The target was the glutamate synthase alpha subunit C-terminal domain-containing protein from Planctomycetia.

Target sequence: MTEPEPPPPIAVPELRDYHQINAEIVRRLNRGETHVRLEGVERQRLLVAGLTGPWEATVELVGDAGPELAAGMDAPGIVVVCRGSSADGAGSGLKAGSLLLHGPTGTAVGYAQAGGLIVALGPVGPRAGLRMSGGELVLSTSAGPLAGEGQTGGRLYLPTTDVGPHAGWNARGGVRSTVDAALRARLRFS

Starting nanobody, numbered sequentially rather than by an antibody scheme: EVQLVESGGGVVQPGRSLRLSCAASGFTISDYAMHWVRQAPGKGLEWIGNIFDDGKTLYNPSLKSLVTISRDDSTNTLYLQMNSLRAEDTAIYYCARVTVGKTFSVYWGKGTLVTVSS

Predicted structure:
């Protein structure tokens, strides 16, 4: 055998709460694992919240994440991948690292985002990017009202120029633009 | 070389059904999350749904009853079945491969046009 066997996934229902789940993620990252897979995710809140460190790895969630997925993460080499849906506040306060949301997500994705990258492939609810101050938030498809509300910095990519009422309401800075060919080139193409 | 080639588009009457294909080469389709996305004229991208390596699917709630995503691993091909087509379903339909690992990337196909017109 010329390749090491991948480590087993974290069986989320066997752990009591998000504290234990997040501690196991950190333990595995500290051991040098480059792909930490969580299985059985069933809407636990605060998964991957506050993750801080110099790792280079993917943290993959199989199932539906609960509120505040990856909130406050400051880990520039980490990509968090949510395979299912996620709830309100995904990526709240993100400082560094990347969050990929395959499915629908709720209200206030990227609330107070200060850095890093959030890509929402599915539809997002109202107030995406609320009080965003930095980083990049890519809303690939539909978005609810008040996208970019209170934005002071960062770059918010909107699915169309017609993203519903009050996009950018009470914003004081930052850039809001549409998902266009240049962004698609940056996110794809051989 | 990774390639995604969508096909099966064309002009179709309202109320009819249509199946789109996305032929993949240069990678094994069942190792990735595969997505369908569409863009109507003058509109942004609209996510339709996806299929994961284990075969689980997720759909845009607004389209859930009208679409089905499947794949055939033996032909390395992704499918989108669309039923009860309406004029608002006129769009360019794209498949996309999403990678996970040390780097993040989304690889898009070139698209196939579906026109729903009486």

Every structure and outcome described here came from computational prediction, and none was measured in an experiment.

The first variant combined K56S in CDR2 with S105D in CDR3. K56 had made no consistent contact with the target, and S105 had only grazed target L187. The pair scored above the starting design and became the incumbent, the design on which further substitutions were made. S56 formed a hydrogen bond to target R83, D105 brushed target L187 and R188, and binder K102 gained a salt bridge with target E56. Replacing a positive side chain near an arginine with a small hydroxyl group plausibly helped, although neither substitution was tested alone.

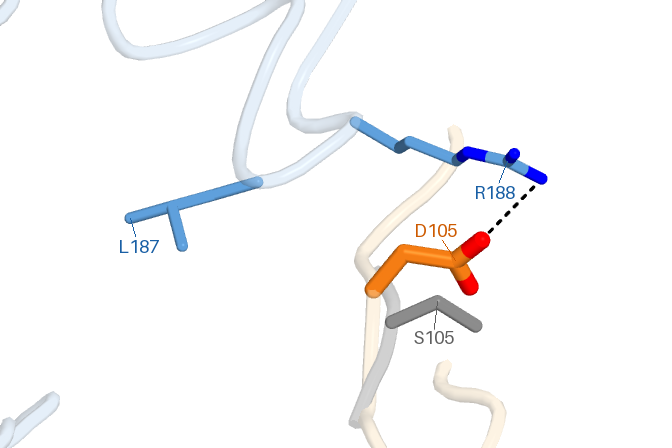
S105D beside target L187 and R188, with the old side chain in gray, the new one in orange and target residues in blue. The close-ups each come from a single predicted structure, whose polar contacts are dashed; the text follows the consensus of the predictions, so the two can differ.

N50S and F52V shortened two CDR2 side chains. N50 had lightly touched target H102, while the F52 ring had rested against target R83 and H102. Computed binding went down sharply, and the incumbent was retained. The variant could not be placed reliably on the target. Valine may have been too short to replace the ring, but an effect of N50S could not be excluded.

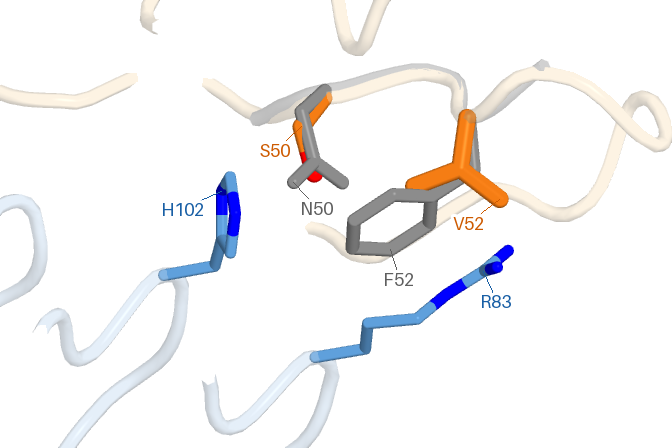
F52V and N50S laid onto the earlier design's pose, with target R83 and H102.

In CDR3, V106Q was paired with Y107W. The V106 backbone had been hydrogen-bonded to that of target L187, and Y107 had lain against target R188. This variant scored level with the incumbent and was not kept. The binder shifted, leaving Q106 just touching target S140 and R184, and W107 without a stable partner. Binder V100 and F104 gained packing against target L100 and V138, respectively, perhaps offsetting the lost links from binder H35 to target H102 and from binder D53 to target R83.

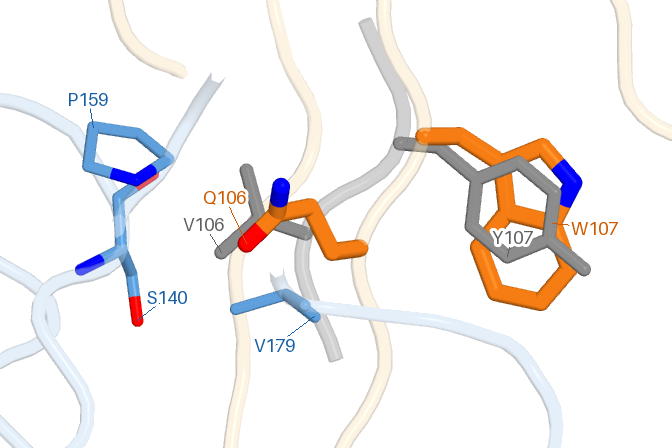
V106Q and Y107W, with the old binder laid onto the new pose beside target S140, P159 and V179.

F104L changed a CDR3 residue that had covered a largely hydrophobic patch of target strands, formed by V79, S98, L100, L117 and V119. The substitution was predicted to be damaging and was dropped. No dependable bound structure emerged. Since leucine is also nonpolar, the result suggested that hydrophobicity alone did not satisfy this patch.

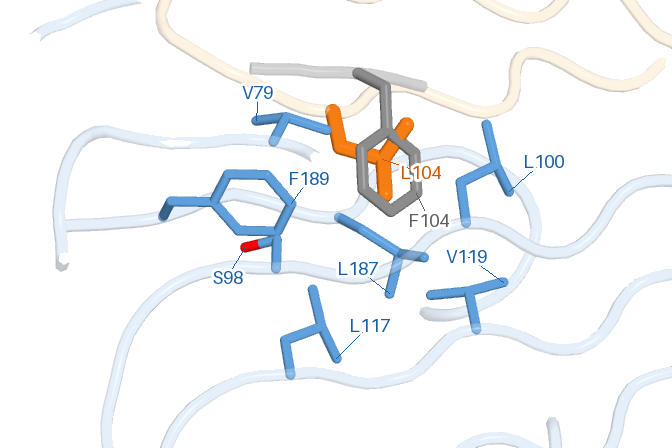
F104L among target residues including V79, S98, L100, L117 and V119.

The next variant joined N50Q to V100I in CDR3. N50 had grazed target H102, and V100 had sat against the target's strand residues T58 and V81. By the model, the variant was far less likely to bind, and it was discarded. Its position on the target was uncertain. Each substitution added a carbon, so crowding was possible, but it could not be traced to either site.

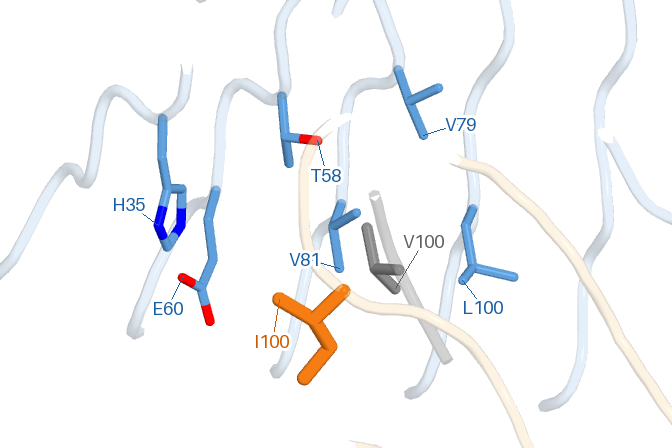
V100I with nearby target residues, including T58, V79, V81 and L100.

F52H was combined with D105S, which restored the starting serine. F52 had leaned on target R83 and H102, whereas D105 had made only marginal contact with target L187 and R188. Computed binding went up, and both substitutions were carried forward. H52 preserved the ring's packing and added a hydrogen bond to the backbone of target R83, while S105 had no lasting contact. A flat ring with polar nitrogens appeared to suit this site, though removal of the aspartate may also have contributed.

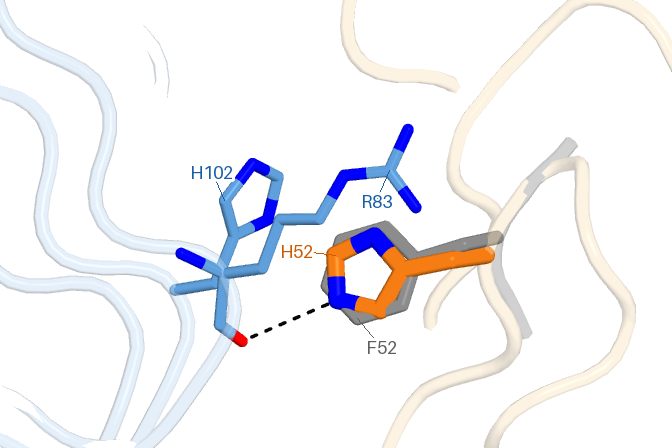
F52H beside target R83 and H102.

K102E and V106W both lay in CDR3. K102 had formed the salt bridge with target E56, and V106 had met target L187 through both packing and a backbone hydrogen bond. The variant scored far below the incumbent and was rejected. E102 found no steady partner. W106 spread across target V119, L121, V138, S140, L183 and L187 but lacked the backbone bond. Elsewhere, binder V98 lost its packing against target H102, although binder S56 gained a hydrogen bond to target R83. Repulsion between the glutamates, or the cost of accommodating tryptophan, may have outweighed the added contact.

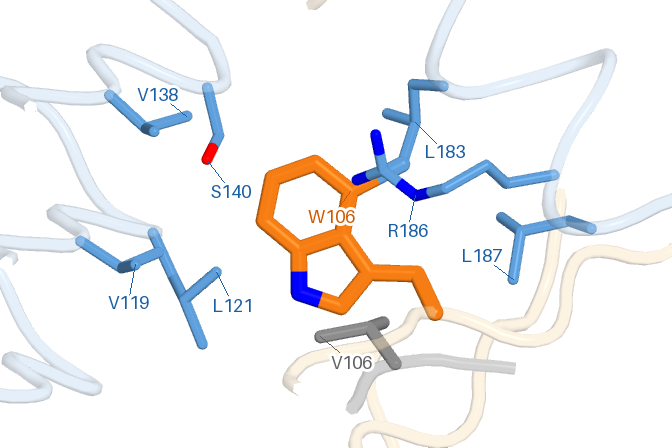
V106W among target residues including V119, L121, V138, L183 and L187.

D54I and T103I placed isoleucines in CDR2 and CDR3. D54 had been salt-bridged to target R83, while T103 had no regular contact. Together they were predicted to be severely damaging, and neither was kept. The model found no convincing arrangement of the complex. Loss of a negative charge beside the arginine was a likely cause, although T103I was not assessed separately.

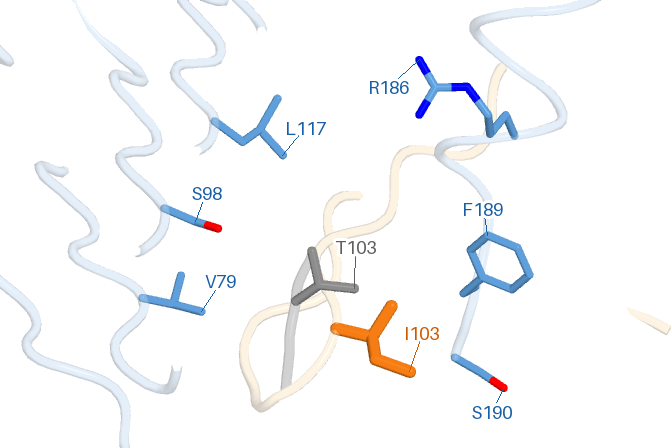
T103I with target V79, S98, L117, R186, F189 and S190.

Another variant carried H52Q and V106I. H52 had packed against target R83 and H102 and bonded to the R83 backbone, while V106 had packed against and bonded to target L187. Computed binding went down steeply, so the incumbent stood. Both hydrogen bonds survived, but Q52 no longer packed against target H102, nor I106 against target L187. Binder V98 also lost its contact with target H102. The hydrogen bonds were apparently insufficient without the surrounding close fit.

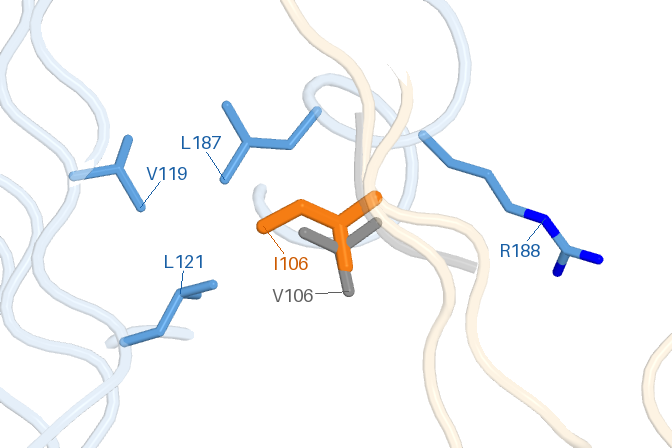
V106I beside target V119, L121, L187 and R188.

N50Q was then paired with S105Q. N50 had lightly touched target R83 and H102, and S105 had no stable partner. This variant was much less likely to bind, by the model, and was set aside. Q50 only skimmed target H102 and G103, Q105 remained unengaged, and the salt bridge between binder K102 and target E56 disappeared. These modest changes did not clearly explain so large a decline.

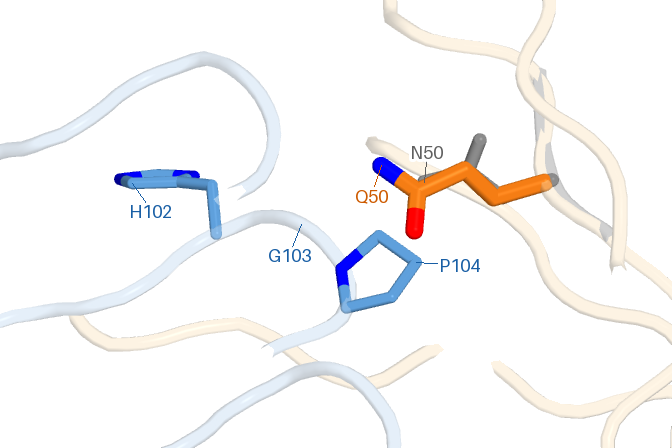
N50Q, with the old binder laid onto the new pose beside target H102, G103 and P104.

F104L was tested again, now in the incumbent carrying H52 and S105. Here F104 had rested on target S98, L100, L117 and V119. The variant scored far below the incumbent and was not adopted. L104 kept target L100 and V119 but gave up S98 and L117. Leucine seemed to cover less of the patch without reaching anything new in return.

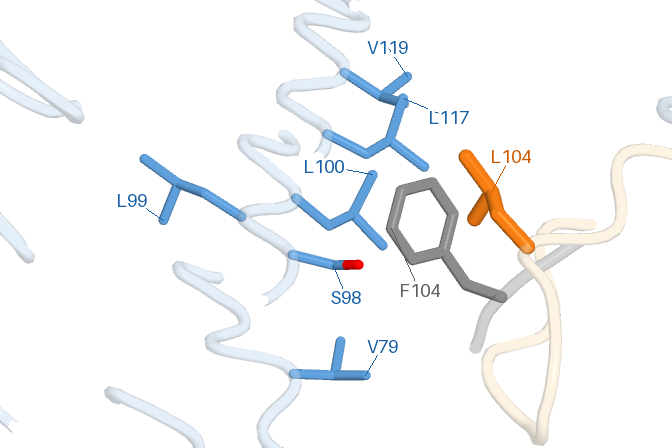
F104L with target V79, S98, L99, L100, L117 and V119.

F104I replaced the same phenylalanine, with its contacts to target S98, L100, L117 and V119. The substitution was predicted to be strongly advantageous, and this variant became the incumbent. Like leucine, I104 packed against target L100 and V119, but it also reached target V79. The two isomers have the same size and similar hydrophobicity, differing in that isoleucine branches closer to the backbone. Their opposite outcomes in the same background therefore pointed to shape, with isoleucine probably fitting the strand surface more closely.

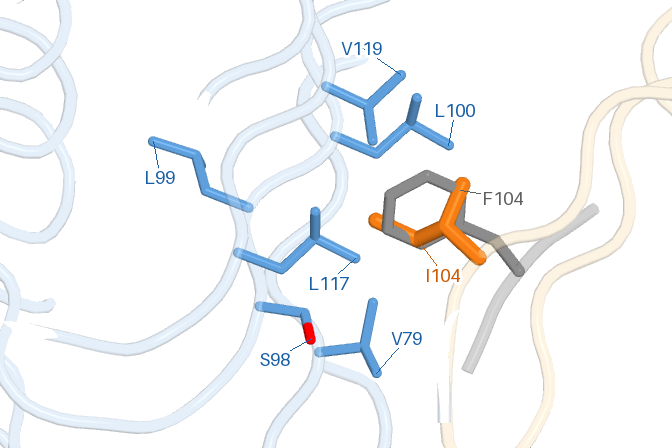
F104I with target V79, S98, L99, L100, L117 and V119.

K102L and Y107F removed polar groups from CDR3. In this incumbent, K102 had only brushed target E56 and V79, and Y107 had grazed target R188. Computed binding was essentially unchanged, and the pair was not retained. L102 kept the same faint contacts, while F107 lightly touched target L187. Neither the lysine charge nor the tyrosine hydroxyl appeared essential in this background.

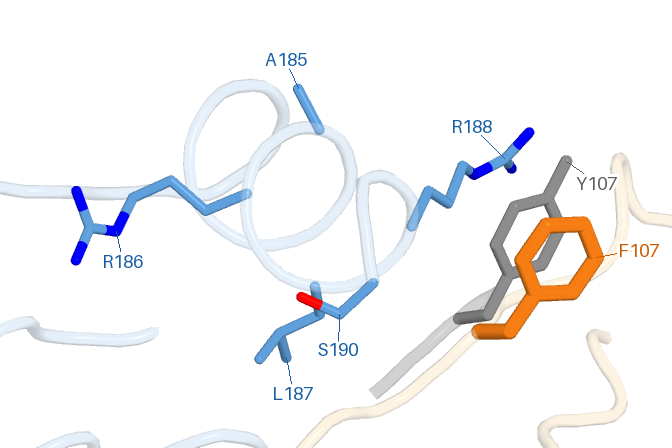
Y107F beside target A185, R186, L187, R188 and S190.

T103S removed a methyl group from a CDR3 residue that now lay against F189 and S190 at the end of the target chain. It was predicted to be tolerated, with no clear gain, so threonine stayed. S103 made a hydrogen bond to the backbone of target F189, which may have compensated for the lost packing.

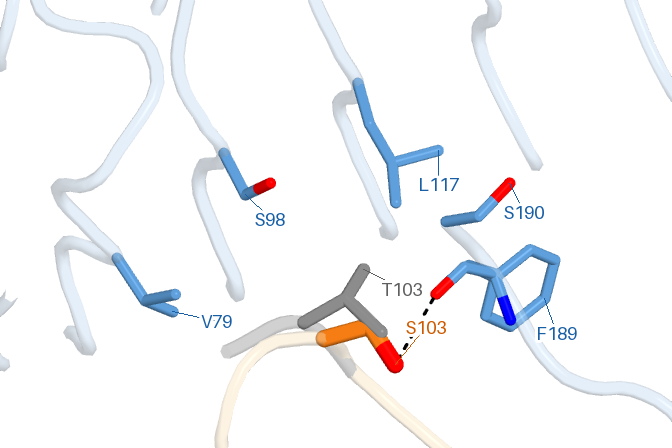
T103S with target V79, S98, L117, F189 and S190.

T103M put a longer, flexible side chain where threonine had touched target F189 and S190. The variant scored about the same as the incumbent and did not replace it. M103 lay against target R188 and F189. Binder Y94 gained a hydrogen bond and packing with target R184, and binder Y107 met target R186. These extra contacts brought no evident benefit, possibly because the target's tail could adapt to different side chains.

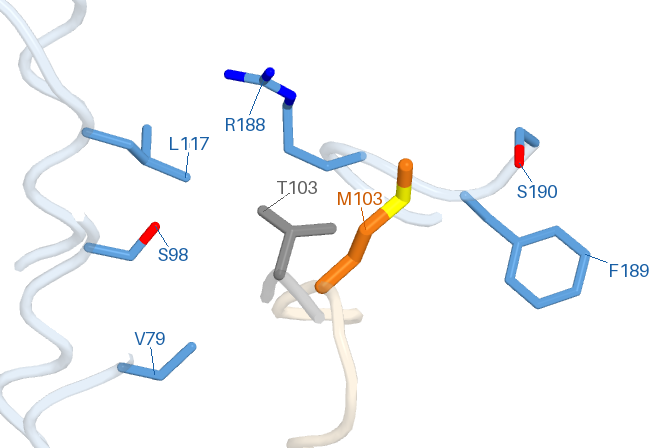
T103M with target V79, S98, L117, R188, F189 and S190.

N50Q was also combined with Y107F. N50 had made glancing contact with target R83 and H102, as had Y107 with target R188. By the model, the variant was about as likely to bind as the incumbent, which remained in place. Q50 bonded to the backbone of target R83 and packed against target H102, and F107 met target R186, but framework W47 of the binder lost contact with target L121. Gains and losses may have cancelled. The earlier declines with N50Q thus seemed to depend on its companion substitutions or on the background.

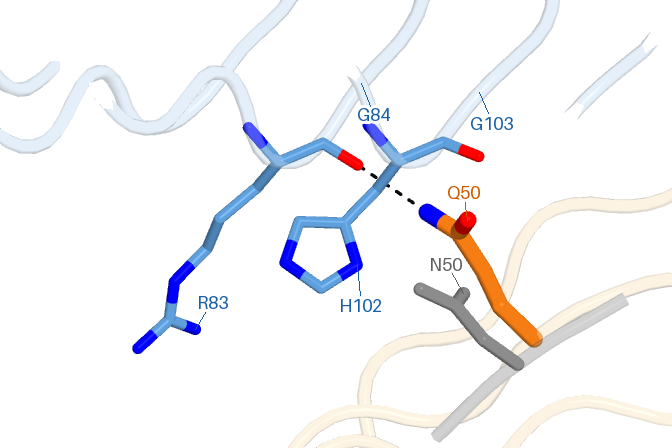
N50Q beside target R83, G84, H102 and G103.

The best design in the series was the variant carrying F52H, K56S and F104I. It scored far above the starting nanobody, and its interface was predicted with confidence.

Final sequence: EVQLVESGGGVVQPGRSLRLSCAASGFTISDYAMHWVRQAPGKGLEWIGNIHDDGSTLYNPSLKSLVTISRDDSTNTLYLQMNSLRAEDTAIYYCARVTVGKTISVYWGKGTLVTVSS

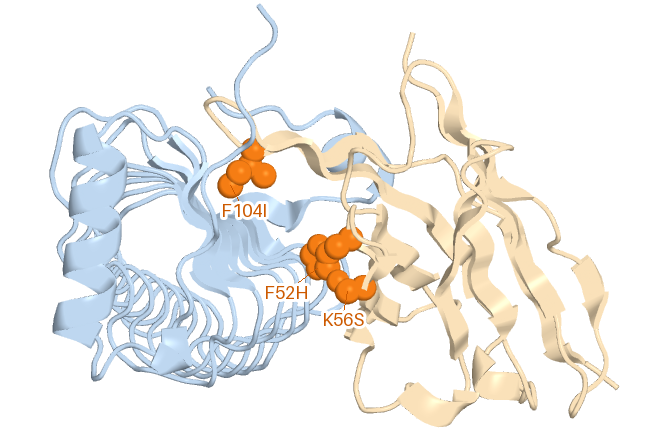
The whole final complex, with the target in pale blue, the binder in pale orange and the side chains that differ from the start as orange spheres.

The predictions favored a binder that met two kinds of target surface. Around target R83 and H102, they favored a polar CDR2: a ring capable of hydrogen bonding at H52, a small hydroxyl side chain at S56, and acidic D53 and D54 paired with the arginine, with D54 also reaching target R37. On the target's hydrophobic strands, they favored compact, β-branched CDR3 residues, most clearly I104 against target V79, L100 and V119, alongside binder V98 and V100. Binder H35 held target H102 and L121, while framework V37, L45 and W47 gathered around target T141, although none of these positions was varied.

Binder positions 103 and 107 accepted several side chains with little predicted effect. The clearest choice to avoid was leucine at binder position 104. With less certainty, because the substitutions came in pairs, the predictions also disfavored losing the ring at 52 or the acid at 54, placing a negative charge at 102, and adding hydrophobic bulk at 100 or 106. Overall, they favored matching shape and charge over simply adding contacts.